# Fitting a minibinder to a LuxR family regulator

A methionine projects from one of the target's helices, its flexible, sulfur-bearing side chain nestled among arginine, leucine and tyrosine from the binder. The target is a LuxR family two-component transcriptional regulator from Chitinophagaceae, possibly one domain of it, and its partner is a 65-residue minibinder. Every complex described here is a computed model, and every outcome is a prediction drawn from such models, not a measurement.

Target sequence: MTQIALVDDHVLLRNGLASLVNSFSGYKVLFEANSGKHMIELLDPNNLPDVVLLDITMPDMNGYETALWLTTHYPQIKILALTMLNDERSIIRMFKNGAKGYLLKDSKPQELKAALDGIVSKGVYLNKLMCDNIMHTMKTSPEEDADIQKFTELTDQEKEFLGWACTDKSYHEIAELMGTSLRNVDATRDHLFQKLQTATRVGLALFAIKHDIARL

Starting binder: MERFFAGFTLEEFVELLREAGSSKGSLRYVLRRIMKYYESTEDEEEKQKFLKLFIRALIIYDDRE

This is the structural model for those sequences.
């Protein structure tokens, strides 16, 4: 039985959420709080919630401050932001303060259950639409053009090697997978160090990830 | 043992991103590639690793402001 605390200053919405959460198999509302400070008063170190559903926009102690407090004092408690705020900065700020998931209050009931299941079983929740919206607001940069030029100068053998460099395989295993000698793999690696201006396998892997040639 | 890239754990890789990928442009590329891997994998454990990596890299990206 997963125990949920609700922290939201909107009484009607909070009561509706409590009824909804209690209707989910395997979940139970432990307590409801109308503020971050009220939540702190209700917390019992001998009977803590597993997940806190946390509103951001609250008076006195907002959701960002409340999340940081929880993470500092009870890092085992998982935090799911449940809010009307949809901007990328609000999402990032909640994760910076220790939230493990972010969900809009206008989400369907089945999405709330999926978010709770995701946080409990897998440790994080953020839906693809929110990820896409965050990426859409990011500016493009001139560094992208410079890196594309380096990528277009790679041979097919170099691209194949870079794909394997992202894995846990040794250079000997890479040579077997590529059907070549270890000396040829070492030579390819050394040439790429010079061409890509890096001195480490991690630097090669970052380039491969950036250009979508990593085997992950 | 949760190895992710070239023998690194997720946490080790995040620290390397913080050190090596200092520009917003470089990190934006990395974020876009992470999302493509997330979308293309069918293994739920691997999808979860990519989502965790995306969130951590996004925090690093924002700090470059």
């Amino acid at each position: 039985m997963t125990q949920i605390a609700l922290v939201d200053d909107h009484v009607l919405l909070r009561n509706g959420l409590a009824s909804l959460v209690n209707s989910f198999s395997g979940y139970k509302v432990l307590f409801e709080a109308n503020s971050g400070k009220h939540m702190i008063e209700l917390l019992d170190p001998n009977n803590l919630p597993d997940v806190v559903l946390l509103d951001i926009t609250m008076p006195d102690m907002n959701g960002y401050e409340t999340a940081l407090w929880l993470t500092t004092h009870y890092p085992q408690i998982k935090i799911l932001a449940l809010t009307m705020l949809n901007d990328e900065r609000s999402i990032i700020r909640m994760f910076k303060n220790g939230a493990k998931g972010y969900l809009l209050k206008d989400s369907k009931p089945q999405e709330l259950k999926a978010a709770l299941d995701g946080i409990v079983s897998k440790g994080v929740y953020l839906n693809k639409l929110m990820c896409d919206n965050i990426m859409h607001t990011m500016k493009t940069s001139p560094e992208e053009d410079a890196d594309i030029q380096k990528f277009t100068e790679l041979t097919d053998q170099e691209k194949e090697f870079l794909g394997w460099a992202c894995t846990d395989k040794s250079y000997h295993e890479i040579a077997e997978l590529m059907g070549t000698s270890l000396r040829n793999v070492d030579a390819t690696r050394d040439h790429l160090f010079q061409k890509l201006q890096t001195a480490t396998r991690v630097g090669l892997a970052l380039f491969a990830i950036k250009h979508d040639i990593a085997r992950l | 043992m949760e190895r992710f890239f070239a023998g690194f754990t997720l946490e080790e890789f995040v620290e390397l991103l913080r050190e090596a990928g200092s520009s917003k442009g470089s990190l934006r590329y990395v974020l876009r590639r992470i999302m493509k891997y997330y979308e293309s994998t069918e293994d739920e454990e691997e999808k979860q690793k990519f989502l965790k990596l995306f969130i951590r890299a996004l925090i690093i990206y924002d700090d470059r402001e």

That methionine, M138, shares a hydrophobic patch with target C131 and M135. Binder helix 2 crosses this patch, helix 3 extends over target V124, F95 and K96, and helix 1 and the opening loop cover target V202, L206 and I209. Each variant is made from the best design so far, called the baseline, and compared with it.

## The opening loop and the helical faces

Problem: How would you characterise the impact of binder substitutions A6→T and F54→Y on the bound state?

Solution: The bound state is predicted to be destabilised. In the baseline, loop residue A6 makes a backbone hydrogen bond with target C166, and F54 in helix 3 rests against target C131 and M135. A hydroxyl may suit that greasy patch poorly, but the variant cannot be placed reliably, and either substitution could be responsible.

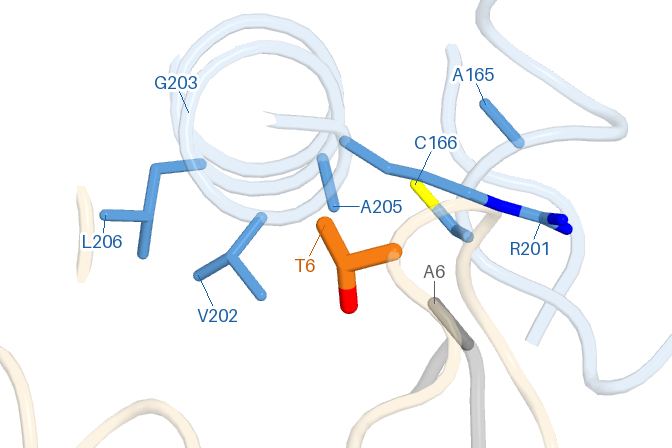
A6→T overlaid on the baseline pose near target C166 and V202, with the old side chain gray, the new one orange and target residues blue. The close-ups each come from a single predicted structure, whose polar contacts are dashed; the discussion ignores those that don't recur across predictions.

Problem: Suppose someone swaps in F8→W, F13→N, S23→N and I59→A. Would that be an upgrade for binding?

Solution: No, a predicted downgrade, with no dependable docking arrangement. Binder F8 normally meets target V202, F13 covers L206 and I209, and I59 lies against F95 and K96, while S23 only grazes E143. Polar asparagine at 13 and tiny alanine at 59 plausibly weaken separate hydrophobic patches at once.

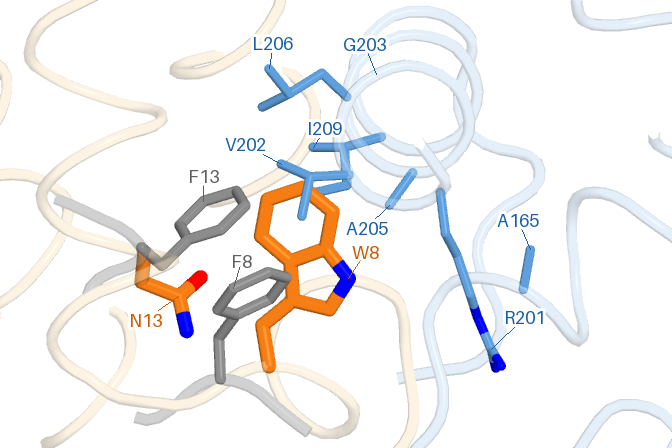
F8→W and F13→N overlaid on the baseline pose beside target V202, L206 and I209.

Problem: Does the variant with F5→L and R28→W bind more tightly than the baseline?

Solution: No, about as tightly in the model, so neither is kept. Binder L5 retains target I209 and trades L216 for C166. In helix 2, W28 gives up arginine's salt bridge to target E144 and hydrogen bond to the K139 backbone, lying instead across M135, M138 and K139. Added packing may offset the lost polar bonds.

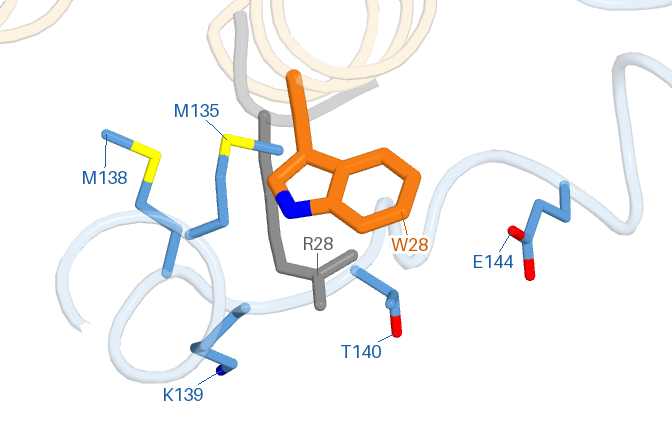
R28→W among target M135, M138, K139 and E144.

Problem: Do L17→N, Y29→Q, R32→Y and D63→Q make this binder stickier?

Solution: No, it is expected to be less sticky, and its placement is uncertain. In the baseline, binder L17 contacts target L206, Y29 fits against E144, I148 and K210, R32 brushes M135, and D63 pairs with K96. Losing nonpolar surface at 17 and 29, or the charge at 63, could each be costly.

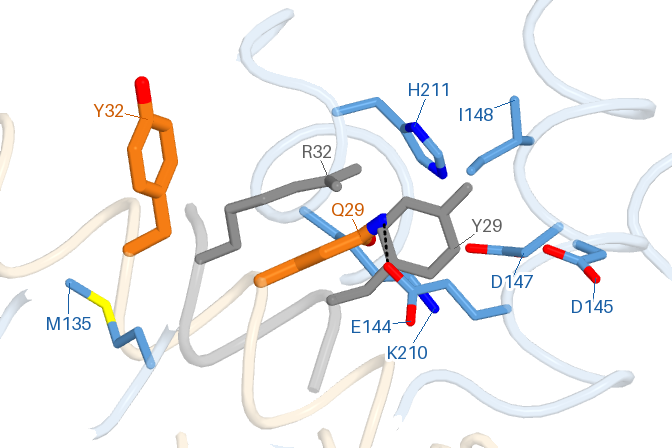
Y29→Q and R32→Y near target M135, E144, I148 and K210.

Problem: True or false: F5→V with F54→L would boost the binder's affinity.

Solution: False; predicted affinity goes down. Binder V5 loses phenylalanine's hold on target I209 and L216, while L54 leaves M135 and hardly reaches C131. The binder shifts, gaining some helix 2 contacts but lifting F13 and L17 off target L206. Both replacements remain hydrophobic, so size or shape may be at issue.

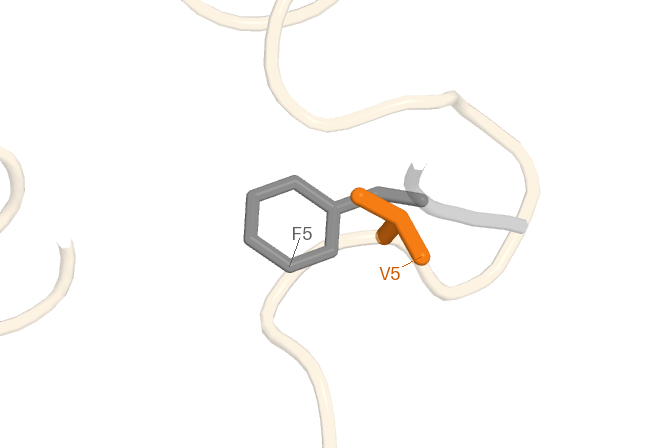
F5→V, with the old binder superimposed on the new pose.

Problem: Does the variant with F13→M, S26→T, L51→I and K52→R bind less well than the baseline?

Solution: No, about as well by prediction, and the baseline stays. Binder R52 preserves lysine's hydrogen bond to the target K122 backbone and its contact with V124. Contacts fade at binder positions 13, 26 and 51, but Y38 gains target K128 and F54 gains L126, perhaps in compensation.

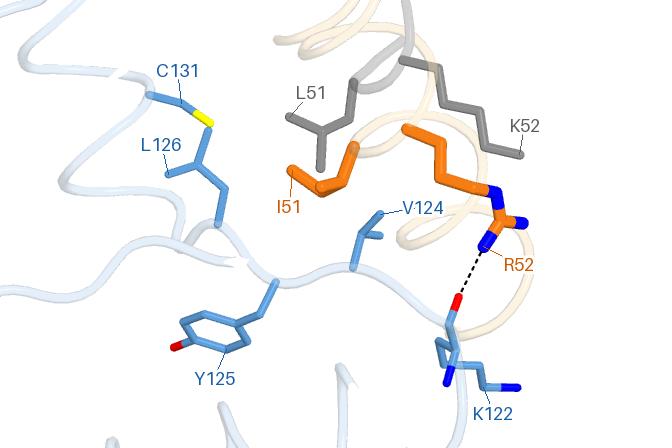
L51→I and K52→R beside target K122, V124 and L126.

## Around the methionine patch

Problem: What do L31→M, E44→I, F50→R and K52→R do to the bound state?

Solution: The computed bound state is destabilised, and no trustworthy pose emerges. Binder L31 sits on target M135 and M138, whereas E44 and F50 in helix 3 have no lasting target contact. Since the previous variant tolerates R52, suspicion falls on the fit at 31 or on disruption of the binder's own fold.

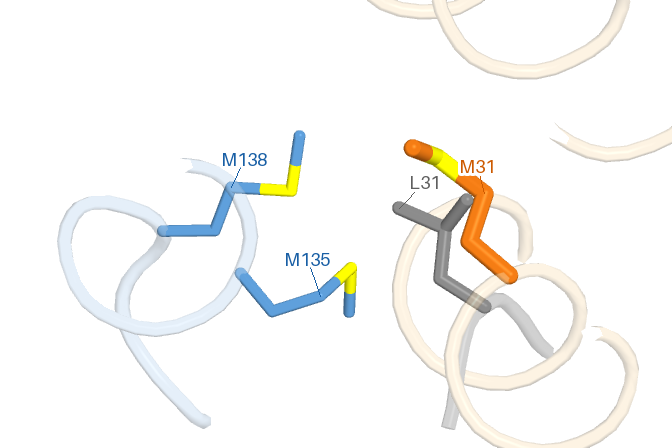
L31→M beside target M135 and M138.

Problem: Would swapping in F4→L, L16→V and R28→E be an upgrade for binding?

Solution: No, a modelled downgrade, with the geometry unresolved. Binder F4 has no regular partner, but L16 leans on target V202, which a shorter valine might miss. At 28, glutamate would face the acidic target E144, and repulsion could explain why this variant fares worse than the one with neutral tryptophan there.

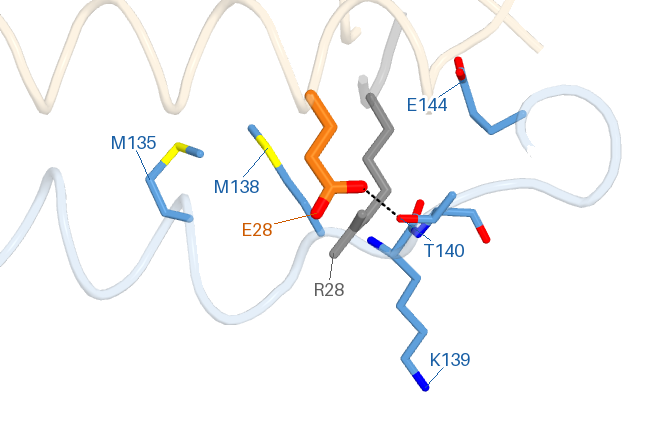
R28→E near target M138, K139 and E144.

Problem: Does the variant with F5→W, Y29→R, L31→K and D63→Y bind more tightly than the baseline?

Solution: No, far less tightly by prediction, and it finds no convincing position. Lysine at binder 31 would push a charge against target M135 and M138, while Y63 cannot form a salt bridge with target K96. The packing of binder F5 and Y29 is also at stake, so the blame cannot be apportioned.

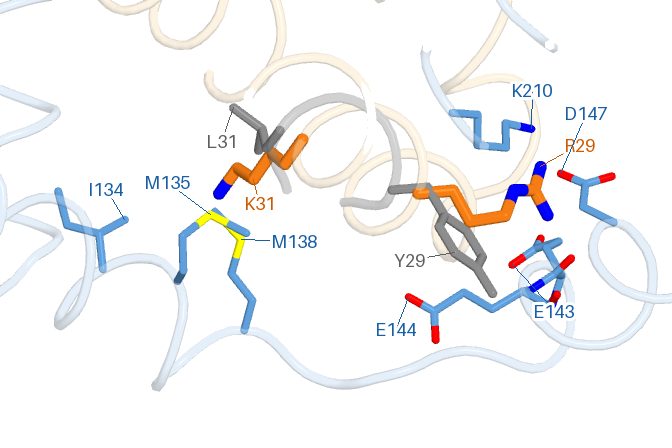
Y29→R and L31→K overlaid on the baseline pose near target M135, M138, E144 and K210.

## The end of helix 3 and the interface edges

Problem: Do F5→T, R33→V and D62→Y make this binder stickier?

Solution: Yes, stickier in the model, and all three enter the baseline. Binder V33 exchanges arginine's contacts with target K210 and D212 for nonpolar contact with I209. Y62 surrenders a salt bridge to target K96 but lies against E88 and I92, while T5 only skims the surface. Better packing at 33 or 62 is a reasonable, untested explanation.

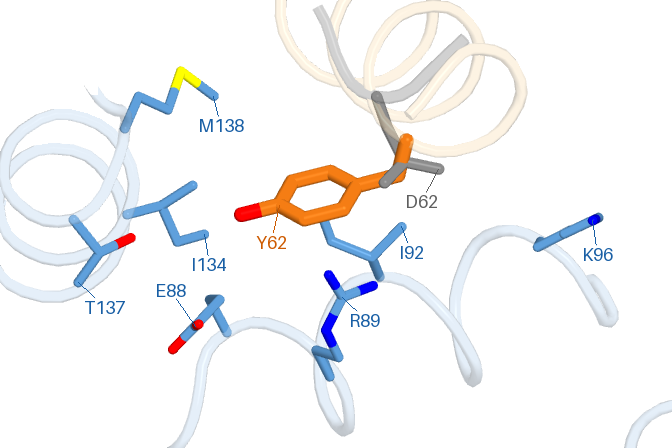
D62→Y among target E88, R89, I92 and K96.

Problem: True or false: A6→E, K24→E and L31→I would boost affinity.

Solution: False; computed affinity goes down. The pose moves, binder position 6 loses target C166, and position 24 loses its faint touch on E143. I31 still meets both target methionines, which points tentatively to the glutamates; the one at 24 may be repelled by E143.

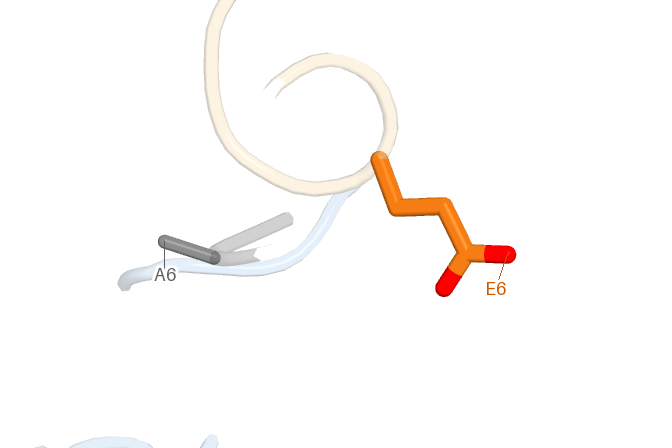
A6→E, with the old binder superimposed on the new pose.

Problem: Does the variant with L16→I and D63→A bind less well than the baseline?

Solution: Yes, far less well by prediction, with no reliable fit. Binder L16 now rests on target V202 and L206, and isoleucine's branching near the backbone may fit worse there. Alanine at 63 removes the remaining salt bridge to target K96. Either loss could matter.

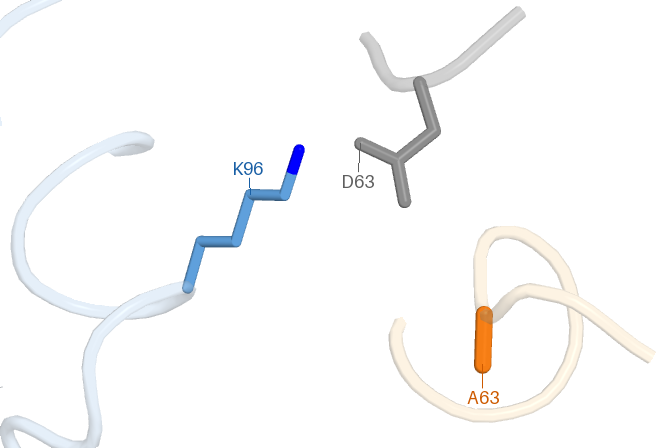
D63→A overlaid on the baseline pose opposite target K96.

## Helix 2 and its neighbours

Problem: How would you characterise the impact of G7→D, S26→R, L31→I and M35→Y on the bound state?

Solution: The modelled bound state is stabilised, and all four carry forward. In a shifted pose, binder Y35 keeps target C131, adds M135 and hydrogen-bonds to D132. Tyrosine seems suited to this border between nonpolar and charged surface, though its effect is not isolated. Binder I31 holds the same methionines, R26 just reaches target I148, and D7 has no stable partner.

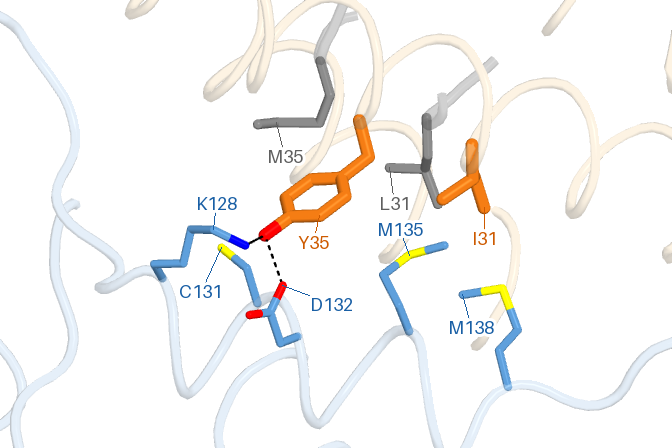
M35→Y and L31→I against target C131, D132, M135 and M138.

Problem: Suppose someone swaps in F8→R and L51→Y. Is that an upgrade?

Solution: No, a large predicted downgrade. Binder Y51 keeps target V124 and gains a hydrogen bond to the L126 backbone, but binder Q48 and K52 lose their bonds to the target backbone, and F54 leaves C131. The bulkier ring may dislodge its neighbours. Position 8 has no persistent contact before or after, so contacts cannot reveal its part.

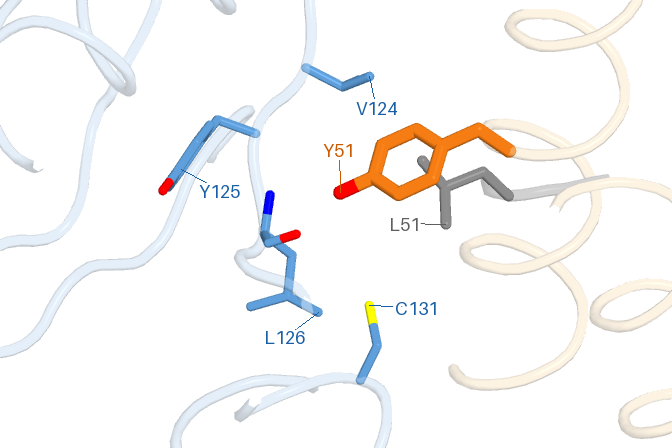
L51→Y beside target V124, L126 and C131.

Problem: Does the variant with Y29→L and R32→F bind more tightly than the baseline?

Solution: Yes, more tightly in the model, making it the new baseline. The binder resettles, with L29 on target L206, F207 and K210, away from tyrosine's site around I148. F32 extends beyond target M135 to M138, K139, E144 and K210, and binder F4 gains G163, W164 and A214. Together, the substitutions appear to bridge the target's methionine and L206 patches with nonpolar side chains.

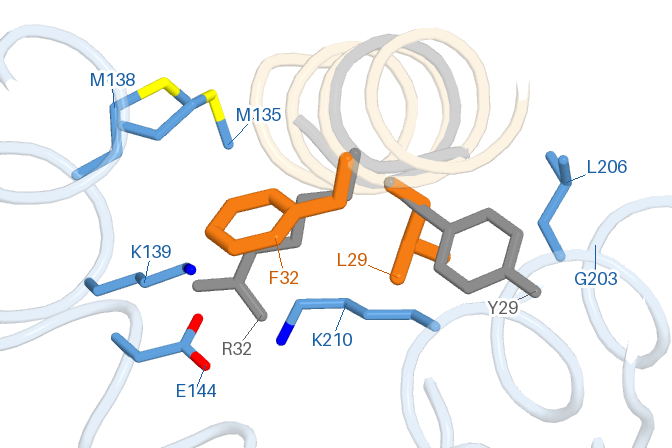
R32→F and Y29→L near target M135, M138, L206 and K210, with the old binder superimposed on the new pose.

Problem: Do G25→R and Y38→M make this binder stickier?

Solution: No, about equally sticky by prediction, so neither is kept. Binder R25 gains a salt bridge to target D147 and a hydrogen bond to the L196 backbone, but approaches the positive K150. M38 gives up tyrosine's contact with target K128. These gains and costs may cancel.

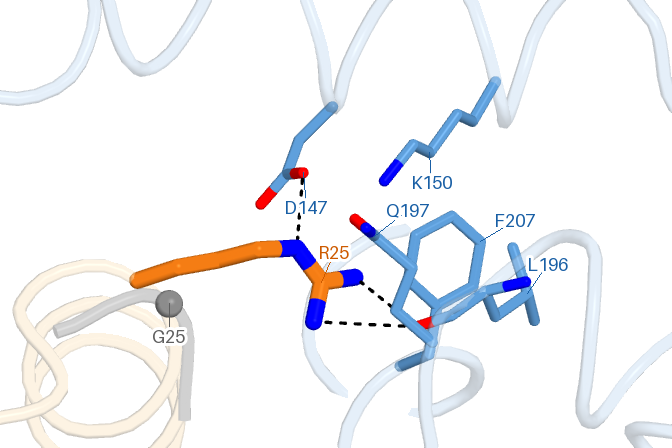
G25→R near target D147, K150 and L196.

## The whole interface

The best design is the variant that introduces Y29→L and R32→F. It also carries F5→T, G7→D, S26→R, L31→I, R33→V, M35→Y and D62→Y, and is predicted to bind far better than the start, with a confidently modelled interface.

Final binder: MERFTADFTLEEFVELLREAGSSKGRLRLVIFVIYKYYESTEDEEEKQKFLKLFIRALIIYYDRE

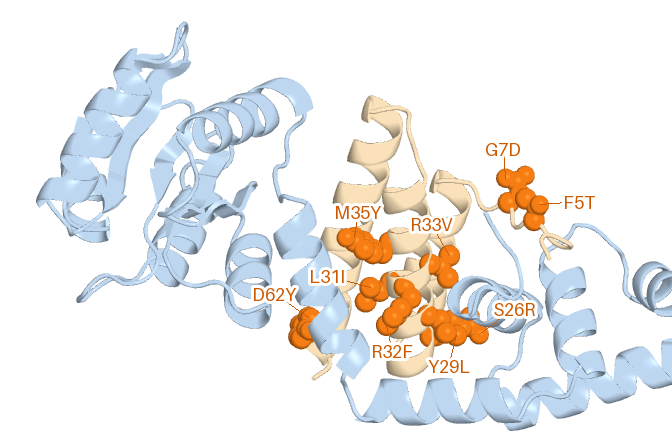
The final complex, with the target pale blue, the binder pale orange and the substituted side chains as orange spheres.

## What this target wants from a binder

The predictions favor a largely hydrophobic face on helix 2: leucine at 29 and valine at 33 against the target's L206 patch, leucine or isoleucine at 31 and phenylalanine at 32 over M135 and M138, and tyrosine at 35 reaching D132. At the rim, binder R26 hydrogen-bonds to target T198 and T200, and R28 pairs with E144.

On helix 3, they favor keeping binder F54 on target C131 and M135, and nonpolar I55, L58 and I59 around target F95 and I92. They also favor a long basic residue at 52, tyrosine at 62 and aspartate at 63 opposite target K96. Binder F4, A6, F8 and L16 complete the nonpolar cover.

The models suggest avoiding charge at 31, an acid at 28, small or polar replacements on the hydrophobic patches, and extra bulk at 6 or 51. Every variant that alters L16, F54 or D63 also fares worse. Because the substitutions always come in groups, each of these preferences is an inference.